User: The target is a type II toxin-antitoxin system RelE family toxin from unclassified Frankia.

Target sequence: MKYTFRWRERAVRQLRAIPQPTALALLRALSLLGDDPRRPGSQVKKLAGHEDRYRLRVGDHRLLYEMDDGVLVVLAVGVGHRREVYCGM

Starting nanobody, numbered sequentially: QVQLVESGGALVQPGGSLRLSCAASGFSSGFILERWYRQAPGKEREWVAGMTDIIDYTSYEDSVKGRFTISRDDARNTVYLQMNSLKPEDTAVYYCNVLNYRDYWGQGTQVTVSS

Computed backbone of the complex, before any changes:
Amino acid sequence: MKYTFRWRERAVRQLRAIPQPTALALLRALSLLGDDPRRPGSQVKKLAGHEDRYRLRVGDHRLLYEMDDGVLVVLAVGVGHRREVYCGM
Amino acid sequence: QVQLVESGGALVQPGGSLRLSCAASGFSSGFILERWYRQAPGKEREWVAGMTDIIDYTSYEDSVKGRFTISRDDARNTVYLQMNSLKPEDTAVYYCNVLNYRDYWGQGTQVTVSS
Repeated sequence: MKYTFRWRERAVRQLRAIPQPTALALLRALSLLGDDPRRPGSQVKKLAGHEDRYRLRVGDHRLLYEMDDGVLVVLAVGVGHRREVYCGM
Repeated sequence: QVQLVESGGALVQPGGSLRLSCAASGFSSGFILERWYRQAPGKEREWVAGMTDIIDYTSYEDSVKGRFTISRDDARNTVYLQMNSLKPEDTAVYYCNVLNYRDYWGQGTQVTVSS
């Protein structure tokens, strides 16, 4: 399917706050989702309790995104070692 | 329809400058990667420069560092390549590439550096 990317302001700030090589790896992984951003895989997991929300994992870092009417909305970027990275989201 | 149109290619003398443009249409903003490639006669297409504005990142192939600058005008949805101190070895067709969920390519613009 065709879709575009939108970034929540917080997600942009979080991406800019991590090391540049890691940020580039997350961006590349995001681009590699291809035609089906919902497809499960080793890096992609659908999150329970949410409509159309997913986590993309690269190393110790994770990117939270949601599909919204042909738009992939990046909600947050963080370190995946603590559960509170996702709590309150 | 996604479309990339390059322009600005010309014949210039060694040491000269050119600015290439790549106008994008048919999709909204939010590109992940914007890149320039070039292909000289009889050679494989090679990467020249890349950027993403989301993290203020640019990168360049070693032979063009300090001479070429990639940039973007969000209002015009256009990517630029400023080429200074041009050399005969920069002679090539230059291609714009945009990566979002797929690769998109322009048709190319010819740059010729010759005395």

Model: All structures and binding effects here are computed, not measured in a laboratory.

User: The binder's Asn100, in CDR3, rests against the target's Phe5. Hypothetically, would serine in its place make binding worse or better?

Model: Better, by prediction, so this design becomes the template. Ser100 only grazes the target's Phe5 and Ser31. A smaller polar group may be easier to accommodate beside the aromatic ring.

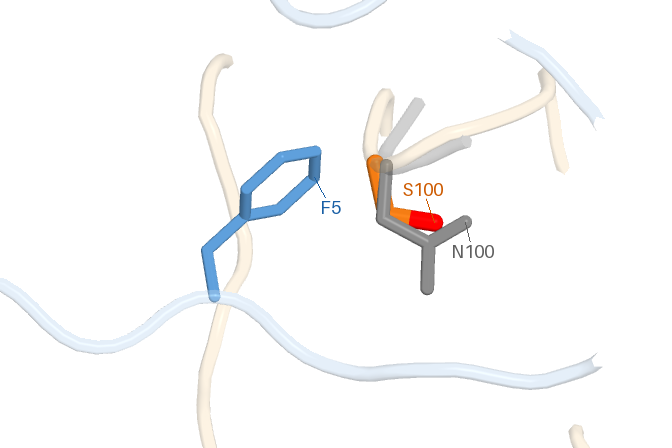
Serine (orange) in place of Asn100 (gray), near the target's Phe5 (blue). Throughout, dashed lines are the polar contacts of just the one model drawn; the text follows the consensus of the predictions, so the two can differ.

User: What is the expected outcome of asparagine in place of CDR2's Asp56, which brushes the target's Arg16 and Gln20?

Model: Probably unchanged binding, so Asp56 stays. Asn56 grazes only Arg16, while the binder's Ile54 gains contact with the target's Val12. The charge seems to matter little in this template.

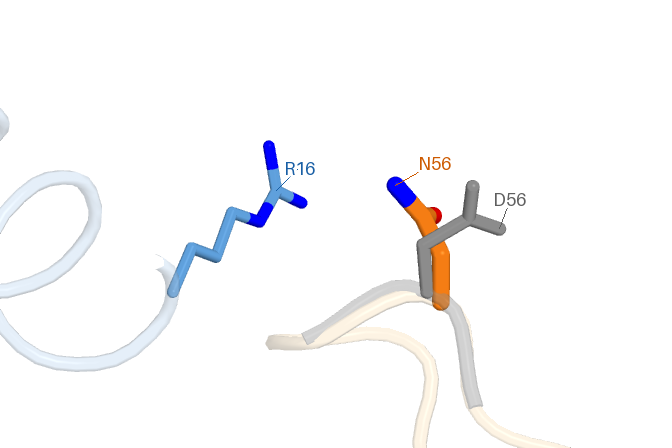
Asparagine in place of Asp56, near the target's Arg16.

User: Tyr57 in CDR2 lies against the target's Gln20 and Leu24. Does binding survive aspartate there intact?

Model: No, predicted binding weakens greatly, and no reliable complex emerges. A short, charged side chain is probably poor cover for the hydrophobic Leu24.

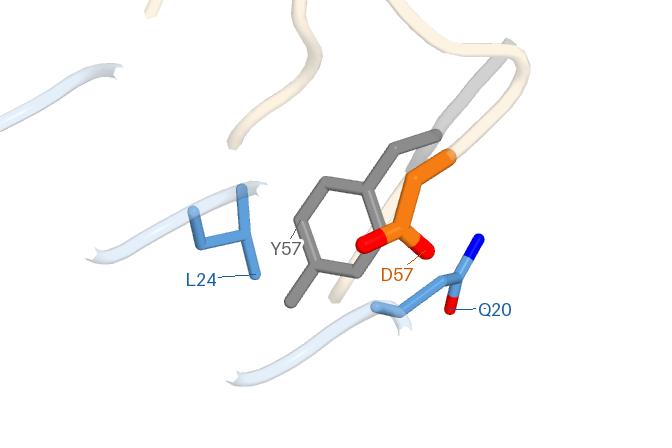
Aspartate in place of Tyr57, overlaid on the template's pose, with the target's Gln20 and Leu24.

User: CDR3's Tyr101 contacts the target's Lys2, Tyr3, Phe5, Gly34 and Asp35. Would arginine there leave the binder binding any differently from the template?

Model: Yes, more weakly in the prediction. Arg101 forms a salt bridge with Asp35 and a hydrogen bond to Tyr3's backbone, and the binder's Ser100 gains a backbone hydrogen bond with the target's Ser31. But position 101 loses Phe5, and the polar gains apparently cannot replace the ring's packing.

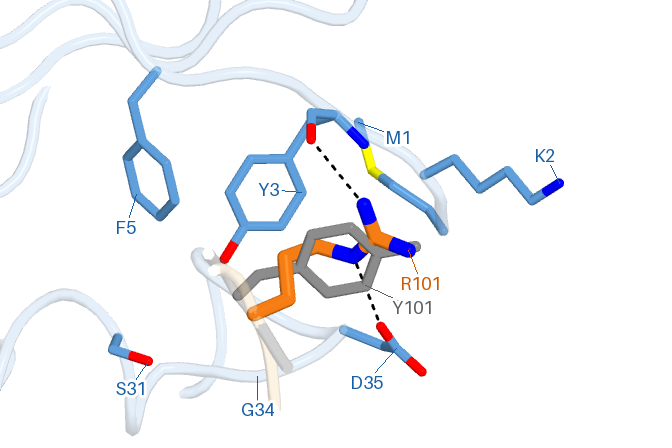
Arginine in place of Tyr101, with the target's Lys2, Tyr3, Phe5 and Asp35.

User: Gly30 in CDR1 just skims the target's Phe5. Is proline in its place likely to strengthen binding?

Model: No, it probably weakens it severely, leaving no dependable pose. Proline restricts the backbone, and this loop may need a shape that glycine allows.

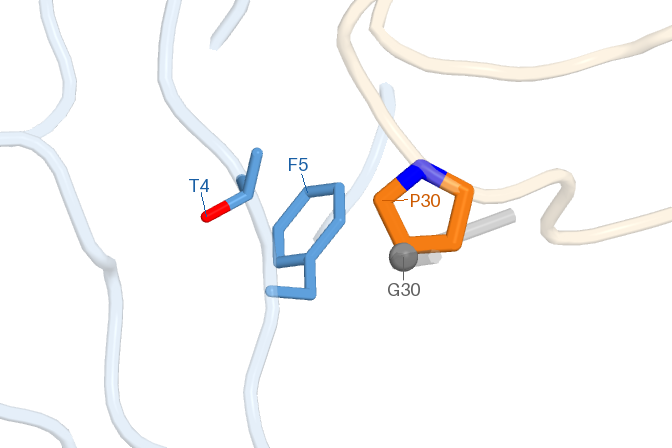
Proline in place of Gly30, near the target's Thr4 and Phe5.

User: True or false: leucine in place of Tyr57, which covers the target's Gln20 and Leu24, would boost affinity.

Model: False; predicted affinity goes down. Leu57 keeps both contacts and the binder's Thr52 gains the target's Leu27, but the binder's Ile55 loses the target's Ala23 and Leu24. Tyrosine's broad ring may help seat the whole loop.

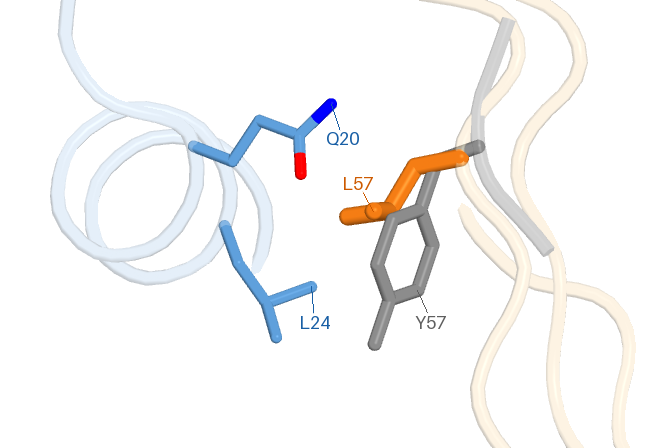
Leucine in place of Tyr57, beside the target's Gln20 and Leu24.

User: CDR2's Ile54 presses on the target's Trp7 and makes a backbone hydrogen bond with its Arg16. Would methionine there make binding worse or better?

Model: Far worse, as modelled, with no trustworthy placement of the binder. Methionine is also hydrophobic, so its longer, unbranched shape may be the problem.

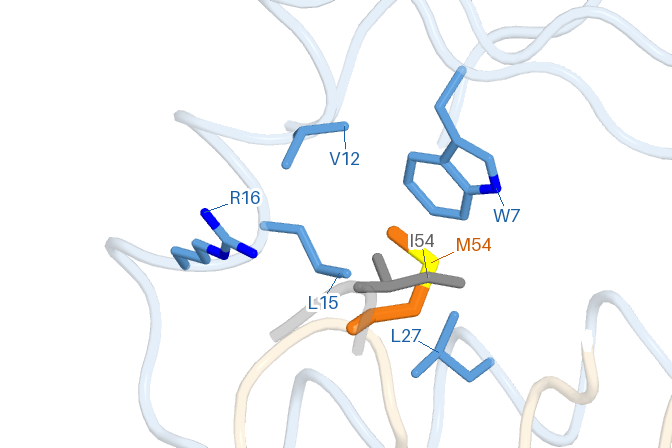
Methionine in place of Ile54, with the target's Trp7, Leu15 and Arg16.

User: What is the expected outcome of tyrosine in place of Gly30, which lightly touches the target's Phe5?

Model: Probably diminished binding. Tyr30 merely brushes the target's Phe5 and Trp7, though the binder's Ile54 picks up the target's Val12. The ring seems to gain too little packing to repay the loss of glycine's flexibility.

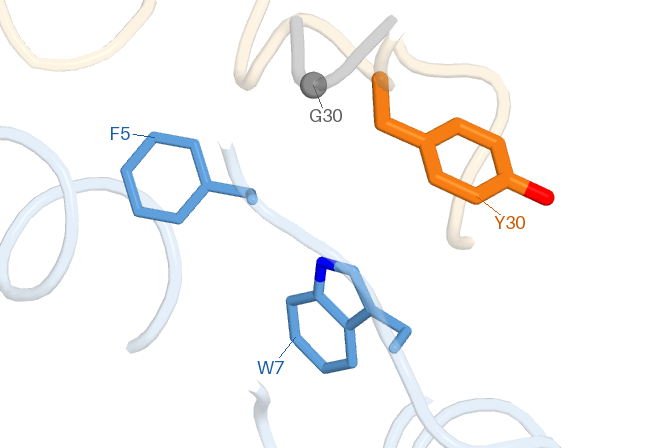
Tyrosine in place of Gly30, near the target's Phe5 and Trp7.

User: Ile55 in CDR2 nestles against the target's Leu15, Arg16, Ala23 and Leu24. Does binding survive phenylalanine there intact?

Model: No, it is predicted to weaken sharply, and the complex becomes uncertain. The ring may be too bulky for this space between helices.

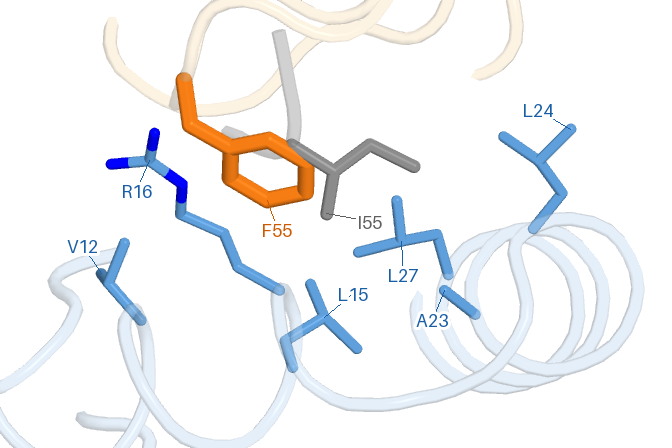
Phenylalanine in place of Ile55, among the target's Leu15, Arg16, Ala23 and Leu24.

User: Would leucine in place of Tyr101, which meets the target's Lys2, Tyr3, Phe5, Gly34 and Asp35, change binding?

Model: Yes, the computed binding is much weaker, without a credible pose. Leucine probably lacks the reach and flat face to span that patch.

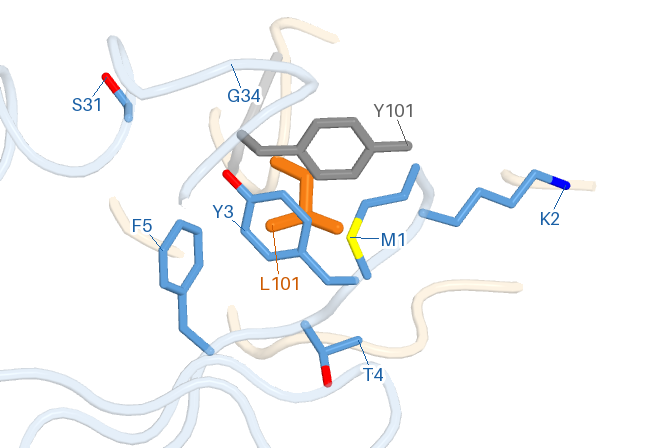
Leucine in place of Tyr101, overlaid on the template's pose, with the target's Lys2, Tyr3 and Phe5.

User: Is aspartate in place of Gly30, at the edge of the target's Phe5, likely to strengthen binding?

Model: No, it probably weakens it greatly, and no reliable arrangement is found. Proline, tyrosine and aspartate all fall short, suggesting that the loop benefits from having no side chain here.

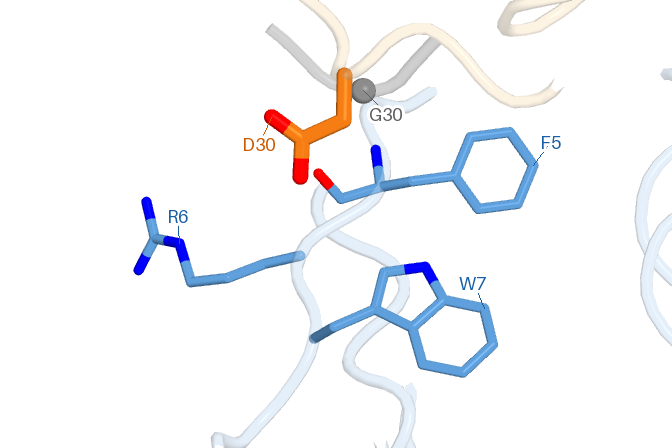
Aspartate in place of Gly30, near the target's Phe5, Arg6 and Trp7.

User: True or false: tryptophan in place of Tyr101, against the target's Lys2, Tyr3, Phe5, Gly34 and Asp35, would boost affinity.

Model: False; modelled affinity falls. Trp101 keeps Lys2, Tyr3 and Asp35 but loses Phe5 and Gly34. Being aromatic is apparently not enough, and tyrosine's dimensions seem to fit better.

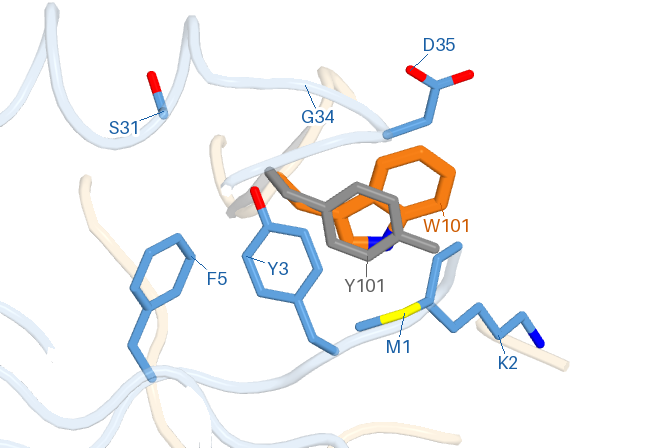
Tryptophan in place of Tyr101, with the target's Lys2, Tyr3, Phe5 and Asp35.

User: Would aspartate in place of Ile55, amid the target's Leu15, Arg16, Ala23 and Leu24, make binding worse or better?

Model: Much worse, by prediction, with no convincing pose. Despite the nearby Arg16, this site is mostly hydrophobic, and burying a charge there is probably costly.

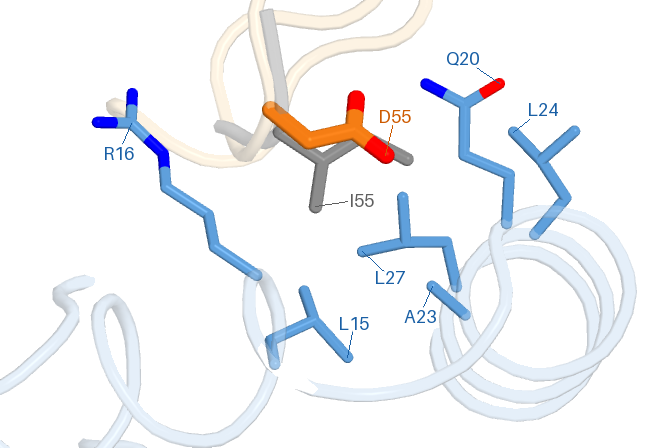
Aspartate in place of Ile55, overlaid on the template's pose, with the target's Leu15, Arg16 and Leu24.

User: CDR1's Ile32 sits against the target's Phe5, Leu27, Leu30 and Ser31. What is the expected outcome of leucine there?

Model: Probably improved binding, and this becomes the template. Leu32 touches the same residues, while the binder's Asp56 gains a salt bridge with the target's Arg16. Leucine's branching may fit more comfortably, though the contacts don't establish the cause.

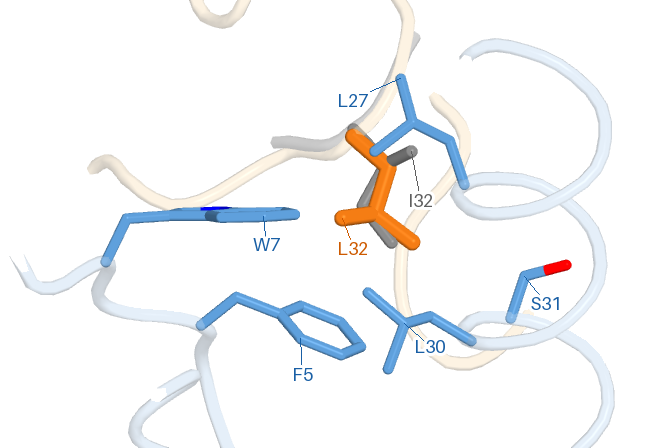
Leucine in place of Ile32, among the target's Phe5, Leu27, Leu30 and Ser31.

User: Does binding survive aspartate in place of Leu32, which now covers the target's Phe5, Leu27, Leu30 and Ser31?

Model: No, predicted binding drops steeply, and the binder's position becomes uncertain. Aspartate is similar in shape, but its charge probably clashes with this oily patch.

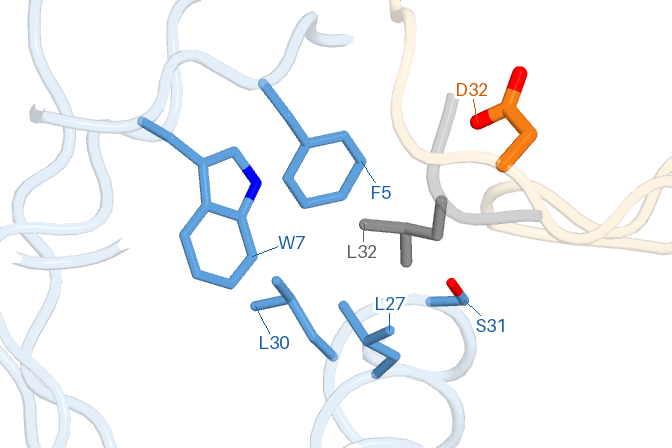
Aspartate in place of Leu32, among the target's Phe5, Leu27, Leu30 and Ser31.

User: CDR1's Leu33 grazes the target's Leu24 and Leu27, while Ile54 contacts the target's Trp7 and Arg16. Would phenylalanine in place of Leu33, together with leucine in place of Ile54, change binding?

Model: Yes, predicted binding is stronger, and both changes are kept. Phe33 rests firmly on Leu24 and Leu27. Leu54 keeps Trp7 and the backbone hydrogen bond with Arg16, and adds Leu27.

Elsewhere, the binder's Thr52 gains Leu27 as its Leu32 loses it, and its Ile55 reaches the target's Gln20. The binder's Asp56 trades its salt bridge for a backbone hydrogen bond with Gln20. Fuller hydrophobic packing may explain the gain, but neither change can be credited alone.

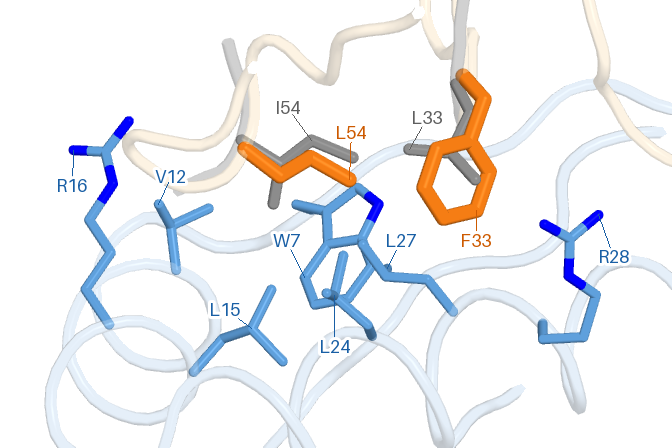
Phenylalanine in place of Leu33 and leucine in place of Ile54, with the target's Trp7, Arg16, Leu24 and Leu27.

User: Which design is best overall?

Model: That one, carrying Leu32, Phe33, Leu54 and Ser100. It has a confidently modelled interface and is predicted to bind far better than the starting nanobody.

Its sequence: QVQLVESGGALVQPGGSLRLSCAASGFSSGFLFERWYRQAPGKEREWVAGMTDLIDYTSYEDSVKGRFTISRDDARNTVYLQMNSLKPEDTAVYYCNVLSYRDYWGQGTQVTVSS

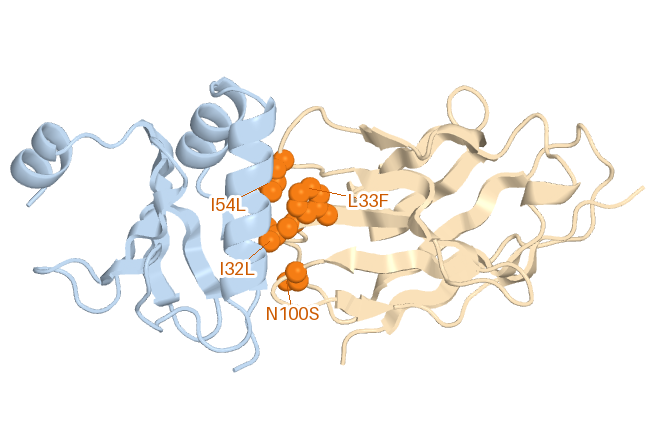
The whole final complex, with the target pale blue, the binder pale orange and the changed side chains as orange spheres.

User: What does this target want from a binder?

Model: The predictions favor well-fitted hydrophobic side chains over its helices and adjoining strand. In CDR1, that means Leu32 on the target's Phe5 and Leu30, and Phe33, tested only alongside Leu54, on its Leu24 and Leu27.

In CDR2, they favor branched Leu54 and Ile55 against the target's Trp7 and Leu15 respectively, backbone hydrogen bonds with its Arg16 and Gln20, and Tyr57 over its Leu24. In CDR3, they favor a small Ser100, with Tyr101 across the target's Lys2, Tyr3 and Phe5. Binder position 56 tolerates aspartate or asparagine.

They disfavor replacing the binder's Gly30 or either of those tyrosines, methionine at 54, a bulky ring at 55, and aspartate at 32, 55 or 57, where hydrophobic packing appears to carry the interface.